# Side-chain swaps in a minibinder against a phage tail protein

The target is a phage tail protein: MHEHYTLTRQDNGASIVLPQDMRWTDEYDWSAVAQAAPERTLSGAQVIQQGVKRSGRPITLAGDWVWLDLGVIRTLRDWTDVPELMMTLTHYDGREFNVMFRLHDKAFNNIAPVHFATPETDAERYTAEICLMTV

The starting minibinder has 87 residues: SLEEIERKLERAERIYERDVEKSGRAFERNMEEITRQYEKAVRRRGGVTEELLERDEKQKRIDAKGYERRLRYIEEVYERDVERALQ

Predicted structure:
């Protein structure tokens, strides 16, 4: 059991720490079985087609209480510009996943300062949503 | 001036109250979302297990600690705003 997530680049081993306050918001929204919309034949029978998804499970990390410093934000933004970047996400419970950013979902979005009404000093912290997928 | 001090204090109080209210609503929404994820996990598993209960409790505990930390920060900001207004 860890007290944080870790996101590690597989190409060079560089790593960042993400607080356990982030939640995997869609952990149980995904099914390994894909099902197309039901169809009906000319006889009226319902046809249901299913397939097995082998990868591409979304891992969206977000949280209202998470505080990321600017260095982490900049590092993540830099990493989203690395083509075909493979990373290892280690969940705070010890599970590991091979992941990439979901670039079509803006990989790194909903960045907002933690201070609601009055920004304070240069030590500003941010909340953010990090969009990953298994590979 | 006394009027300016009073104005700054009133603004600090309004910001404090708004931040507390927004944080409380977020906490309630997060608890509901955590519960919904737990319910999905139970359905996929075919029933409640000790492991799923422990995960749900841990997730809620983590979120509650984050909420408490946020409230403490809001109080610190309010105290700083009051101190600055009285100078």

Every verdict on binding here comes from assessing the interface of a predicted structure, so neither the structures nor the outcomes are measured.

## Trial 1: R44Q

R44Q, in the binder's first helix, is predicted to strengthen binding. The arginine lies against target Y28 and hydrogen-bonds to the backbone of Y28 and W30, whereas glutamine keeps only the bond to Y28. A shorter, neutral donor may suit this loop, though the contacts alone don't explain the gain. This variant becomes the current lead.

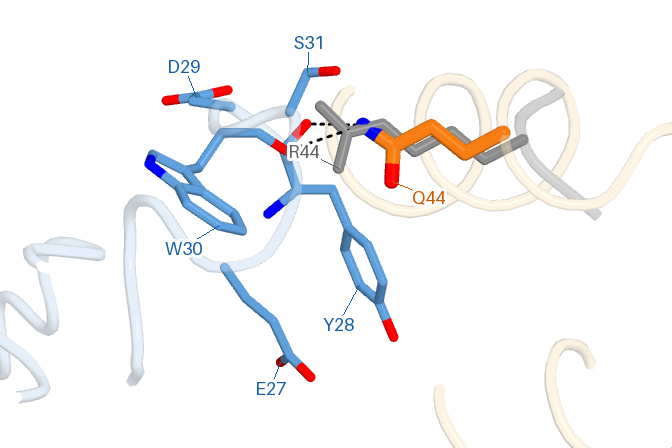
R44Q beside target E27, Y28, D29 and W30, with the old side chain gray, the new one orange and target residues blue. Only one of the repeated predictions is pictured each time, with dashes for its possible hydrogen bonds; the text follows the consensus of the predictions, so the two can differ.

## Trial 2: D19E

With D19E, also in helix 1, predicted affinity falls sharply. The aspartate only grazes target F116, and the glutamate variant cannot be placed reliably on the target. That leaves no structural explanation for why one extra methylene costs so much, and D19 stays.

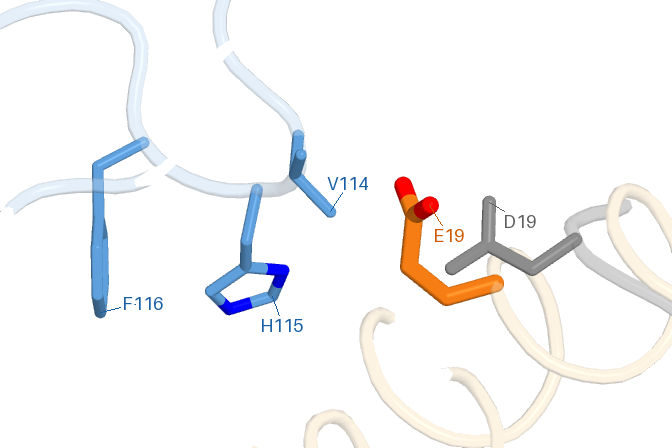
D19E with target V114, H115 and F116.

## Trial 3: G66N

G66N, in helix 2, comes out far behind in the prediction. The glycine makes glancing contact with target W65, and with asparagine there is no trustworthy model of the complex. The helix may pass too close to the target here to admit a larger residue.

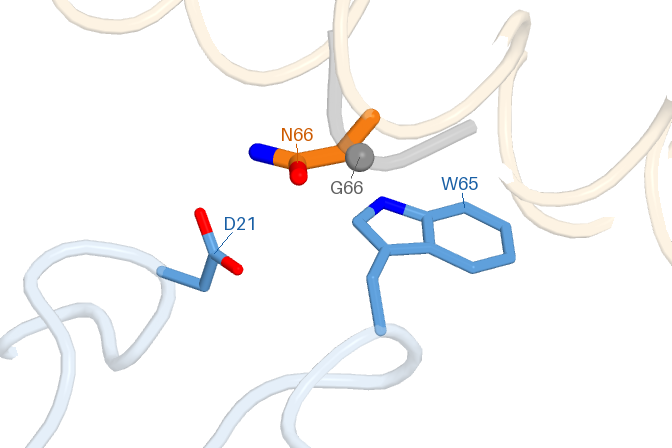
G66N laid onto the earlier design's pose, near target D21 and W65.

## Trial 4: R80N

The predicted effect of R80N is negative. Near the end of helix 2, the arginine just reaches target E120, while asparagine finds no lasting partner. Even a loosely placed positive charge may help beside that carboxylate, and the current lead keeps it.

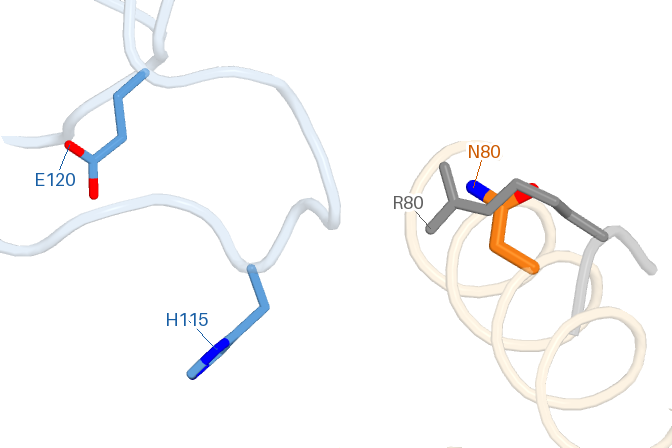
R80N alongside target H115 and E120.

## Trial 5: D63L

The modelled interface deteriorates with D63L. This helix 2 aspartate rests against target W65 and hydrogen-bonds to it; leucine preserves only the packing. Helix 1 contacts also rearrange, with binder S23 leaving target W65 and binder I15 meeting target H115, among other changes. Hydrophobic contact apparently cannot replace the polar bonds, so the swap is dropped.

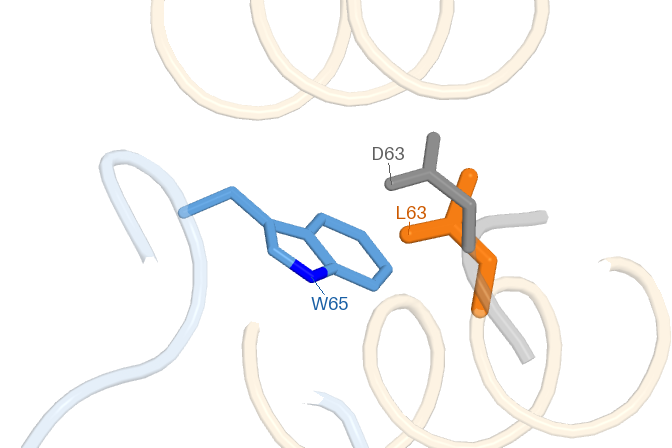
D63L next to target W65.

## Trial 6: E33H

E33H comes out ahead in the prediction. On helix 1, the glutamate's salt bridge to target R23 gives way to a histidine hydrogen bond with the backbone of target T25. Binder R70 also picks up the backbone of target D64. These backbone bonds plausibly outweigh the lost charge pair, and E33H joins R44Q in the current lead.

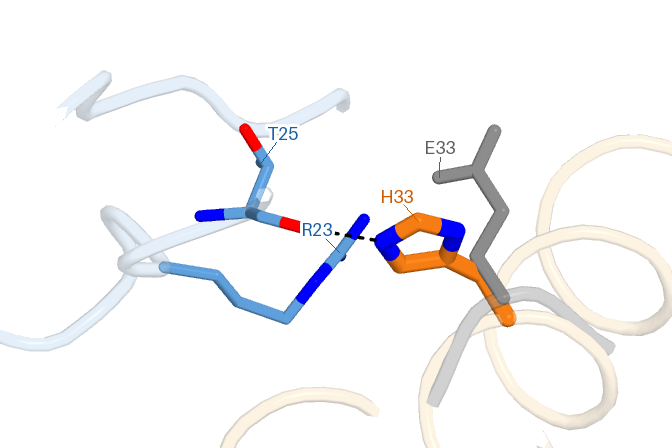
E33H with target R23 and T25.

## Trial 7: D19L

D19L is predicted to weaken binding. In the current lead the aspartate has no consistent partner. Leucine reaches target V114, but the binder shifts: its H33 loses the target T25 backbone, and its N30 trades target D64 for R23. The new contacts, including a salt bridge from binder R29 to target D64, seem not to repay that move.

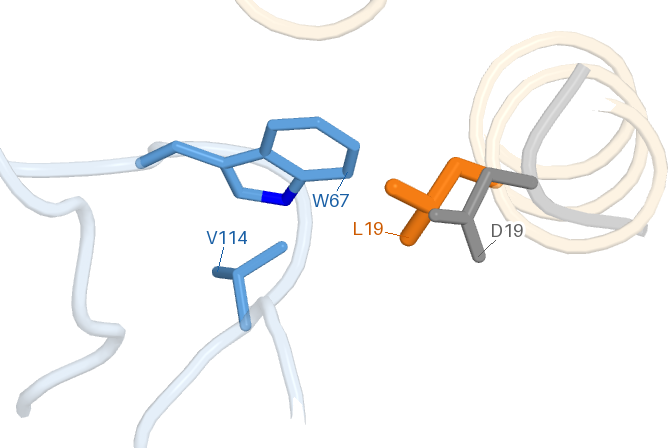
D19L near target W67 and V114, with the old binder laid onto the new pose.

## Trial 8: G66K

Predicted affinity falls steeply with G66K. Where glycine brushes target W65, lysine leaves the binder without a credible docking position, despite the acidic target D21 nearby. Since asparagine fares similarly, lack of room is a likelier cause than charge.

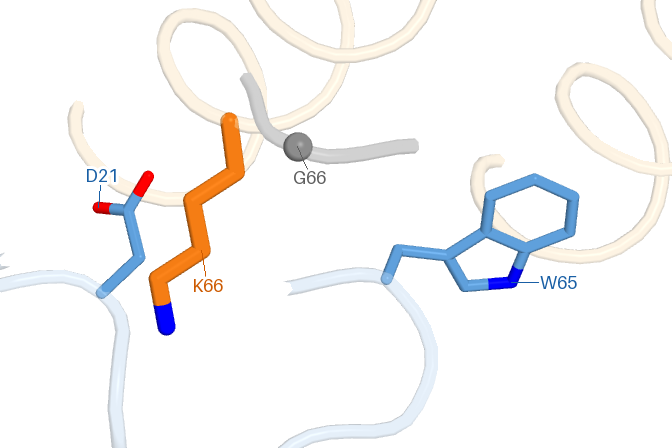
G66K beside target D21 and W65.

## Trial 9: R70I

R70I has a strongly negative predicted effect. From helix 2, the arginine lies against target W65 and donates a hydrogen bond to the target D64 backbone. The isoleucine variant gives no dependable complex, perhaps because a short, branched hydrocarbon offers neither the reach nor the donor.

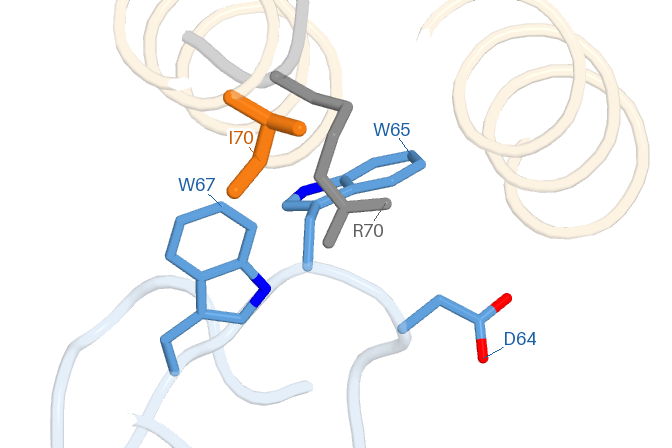
R70I among target D64, W65 and W67.

## Trial 10: R69Q

With R69Q, the modelled interface deteriorates badly. The arginine ties helix 2 to the target through a salt bridge with D21 and a hydrogen bond to the W65 backbone. Glutamine holds neither, and a new bond from binder N30 to target R23 appears to be little compensation. Both charge and length probably matter here.

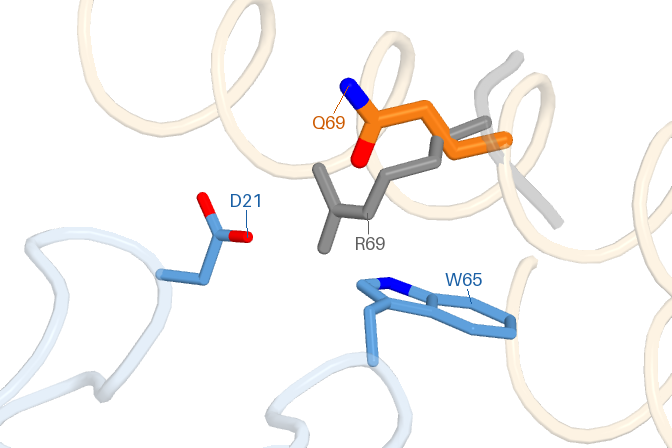
R69Q with target D21 and W65.

## Trial 11: I34L

I34L comes out far behind the current lead in the prediction. The helix 1 isoleucine nestles against target R23, while the leucine variant's placement is uncertain. The two side chains match in size and are similarly hydrophobic, which suggests that the position of the branch matters to the fit.

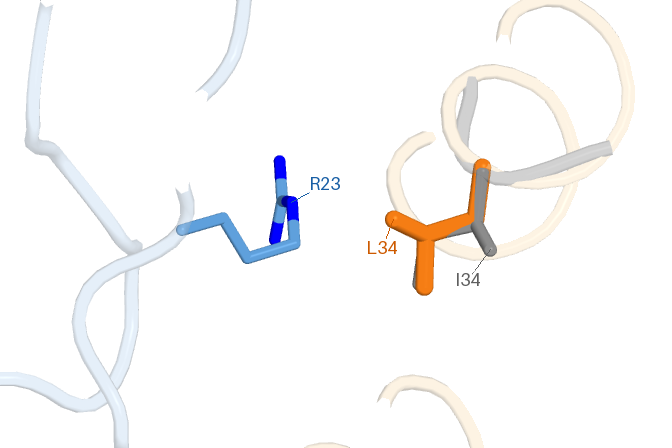
I34L laid onto the earlier design's pose, beside target R23.

## Trial 12: K40R

K40R is predicted to weaken binding greatly. The lysine, on helix 1, runs along target Y28 and pairs with target D29. Arginine keeps the charge, yet no convincing bound arrangement emerges. Its broad guanidinium group may not fit where the slimmer lysine does.

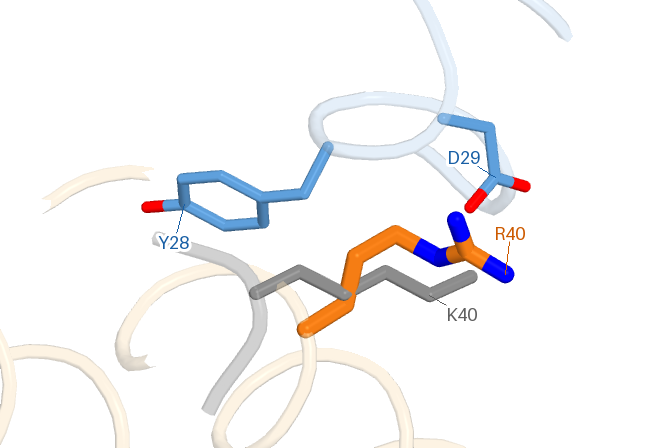
K40R next to target Y28 and D29.

## Trial 13: N30F

Predicted affinity falls a long way with N30F. The helix 1 asparagine hydrogen-bonds to target D64, which phenylalanine's side chain cannot do. The variant has no reliable pose to inspect, but a bulky nonpolar ring would plausibly sit poorly beside that carboxylate.

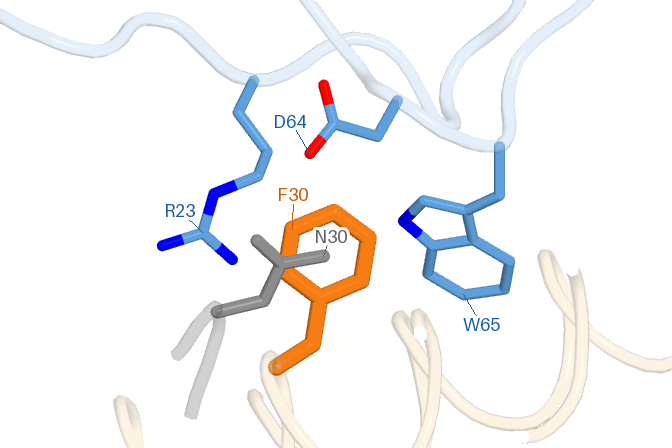
N30F among target R23, D64 and W65.

## Trial 14: R55E

For R55E, a charge reversal in helix 2, the predicted effect is severely negative. Although the arginine sits near the like-charged target R95, it forms a salt bridge with target E27 and a hydrogen bond to Y28. With glutamate, the binder's position is unresolved. Repulsion from E27 may outweigh any attraction to R95, and R55 stays.

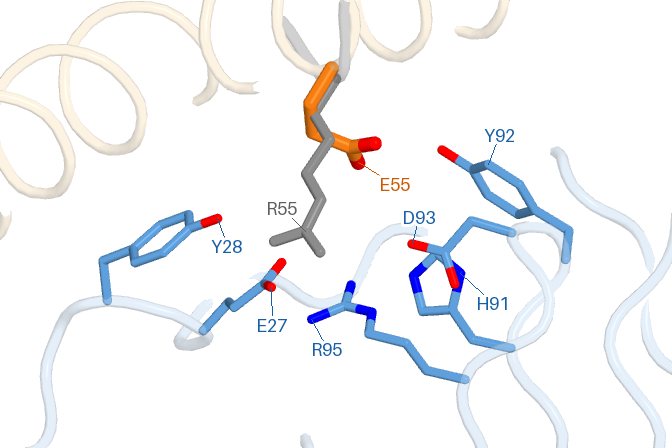
R55E laid onto the earlier design's pose, near target E27, Y28, Y92 and R95.

## Trial 15: D19E

Made on the current lead, R44Q+E33H, D19E improves the modelled interface. Aspartate has no stable contact here, whereas the longer glutamate settles against target F116. Binder I15 joins it on that ring, binder I62 meets target D21, and binder R70 moves its hydrogen bond from the backbone of target D64 to that of V114.

The added packing may account for the gain, but the same swap comes out far behind in trial 2, where the only other difference is glutamate at binder position 33. The benefit therefore seems to depend on H33, for reasons the contacts don't reveal. D19E is carried forward.

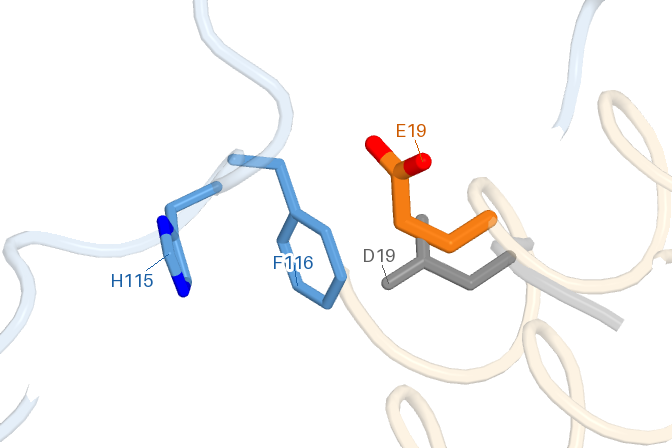
D19E beside target H115 and F116.

## Trial 16: I34L

With E19 in place, I34L is again predicted to weaken binding severely. Isoleucine still leans on target R23, and leucine again yields no well-defined complex. The same result in two backgrounds supports a preference for isoleucine's shape, so I34 is retained.

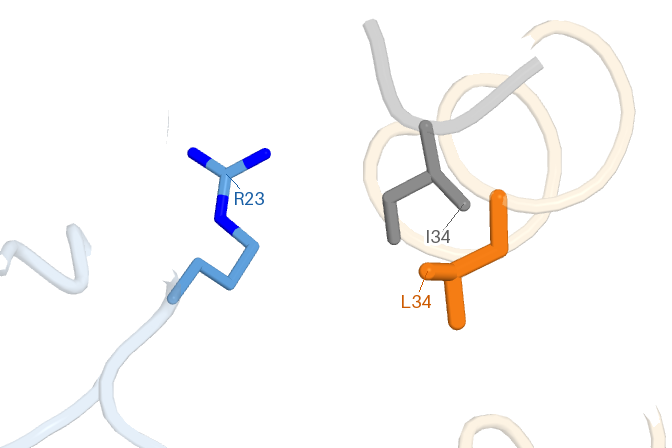
I34L with target R23.

## R44Q+E33H+D19E

The best design overall carries R44Q+E33H+D19E. It comes out far ahead of the start in the prediction, and its interface is modelled with confidence.

Its sequence is: SLEEIERKLERAERIYEREVEKSGRAFERNMEHITRQYEKAVRQRGGVTEELLERDEKQKRIDAKGYERRLRYIEEVYERDVERALQ

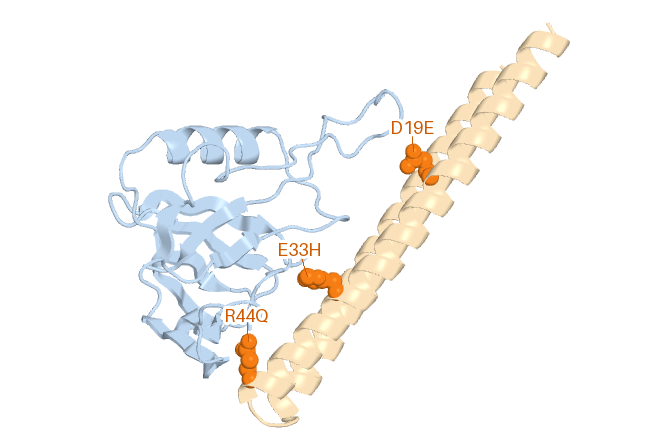
The whole final complex, with the target pale blue, the binder pale orange and the side chains of R44Q+E33H+D19E as orange spheres.

## What this target wants from a binder

Along the target loop from R23 to D29, the predictions favor backbone hydrogen bonds and closely fitted side chains. On the binder, that means histidine at 33 for target T25, glutamine at 44 for target Y28, isoleucine at 34 against target R23, lysine at 40 for target D29 and arginine at 55 for target E27. Binder Q37 also bonds to this loop, though no swap tests it.

Around target D64 and W65, the models prefer small polar groups at binder N30 and D63, glycine at 66, and arginines at 69 and 70. In the final design, R69 pairs with target D21, while R70 spans target W65 and F116. That phenylalanine also gathers binder I15, Y73, I74 and V77, along with E19, which is favored only in the background containing H33. Farther along, binder R80 is preferred to asparagine near target E120.

The predictions argue against adding bulk at binder position 66, putting hydrophobic residues at 19, 30, 63 or 70, and removing the positive charge at 55, 69 or 80. Even conservative swaps call for caution, since I34L and K40R both carry large predicted losses.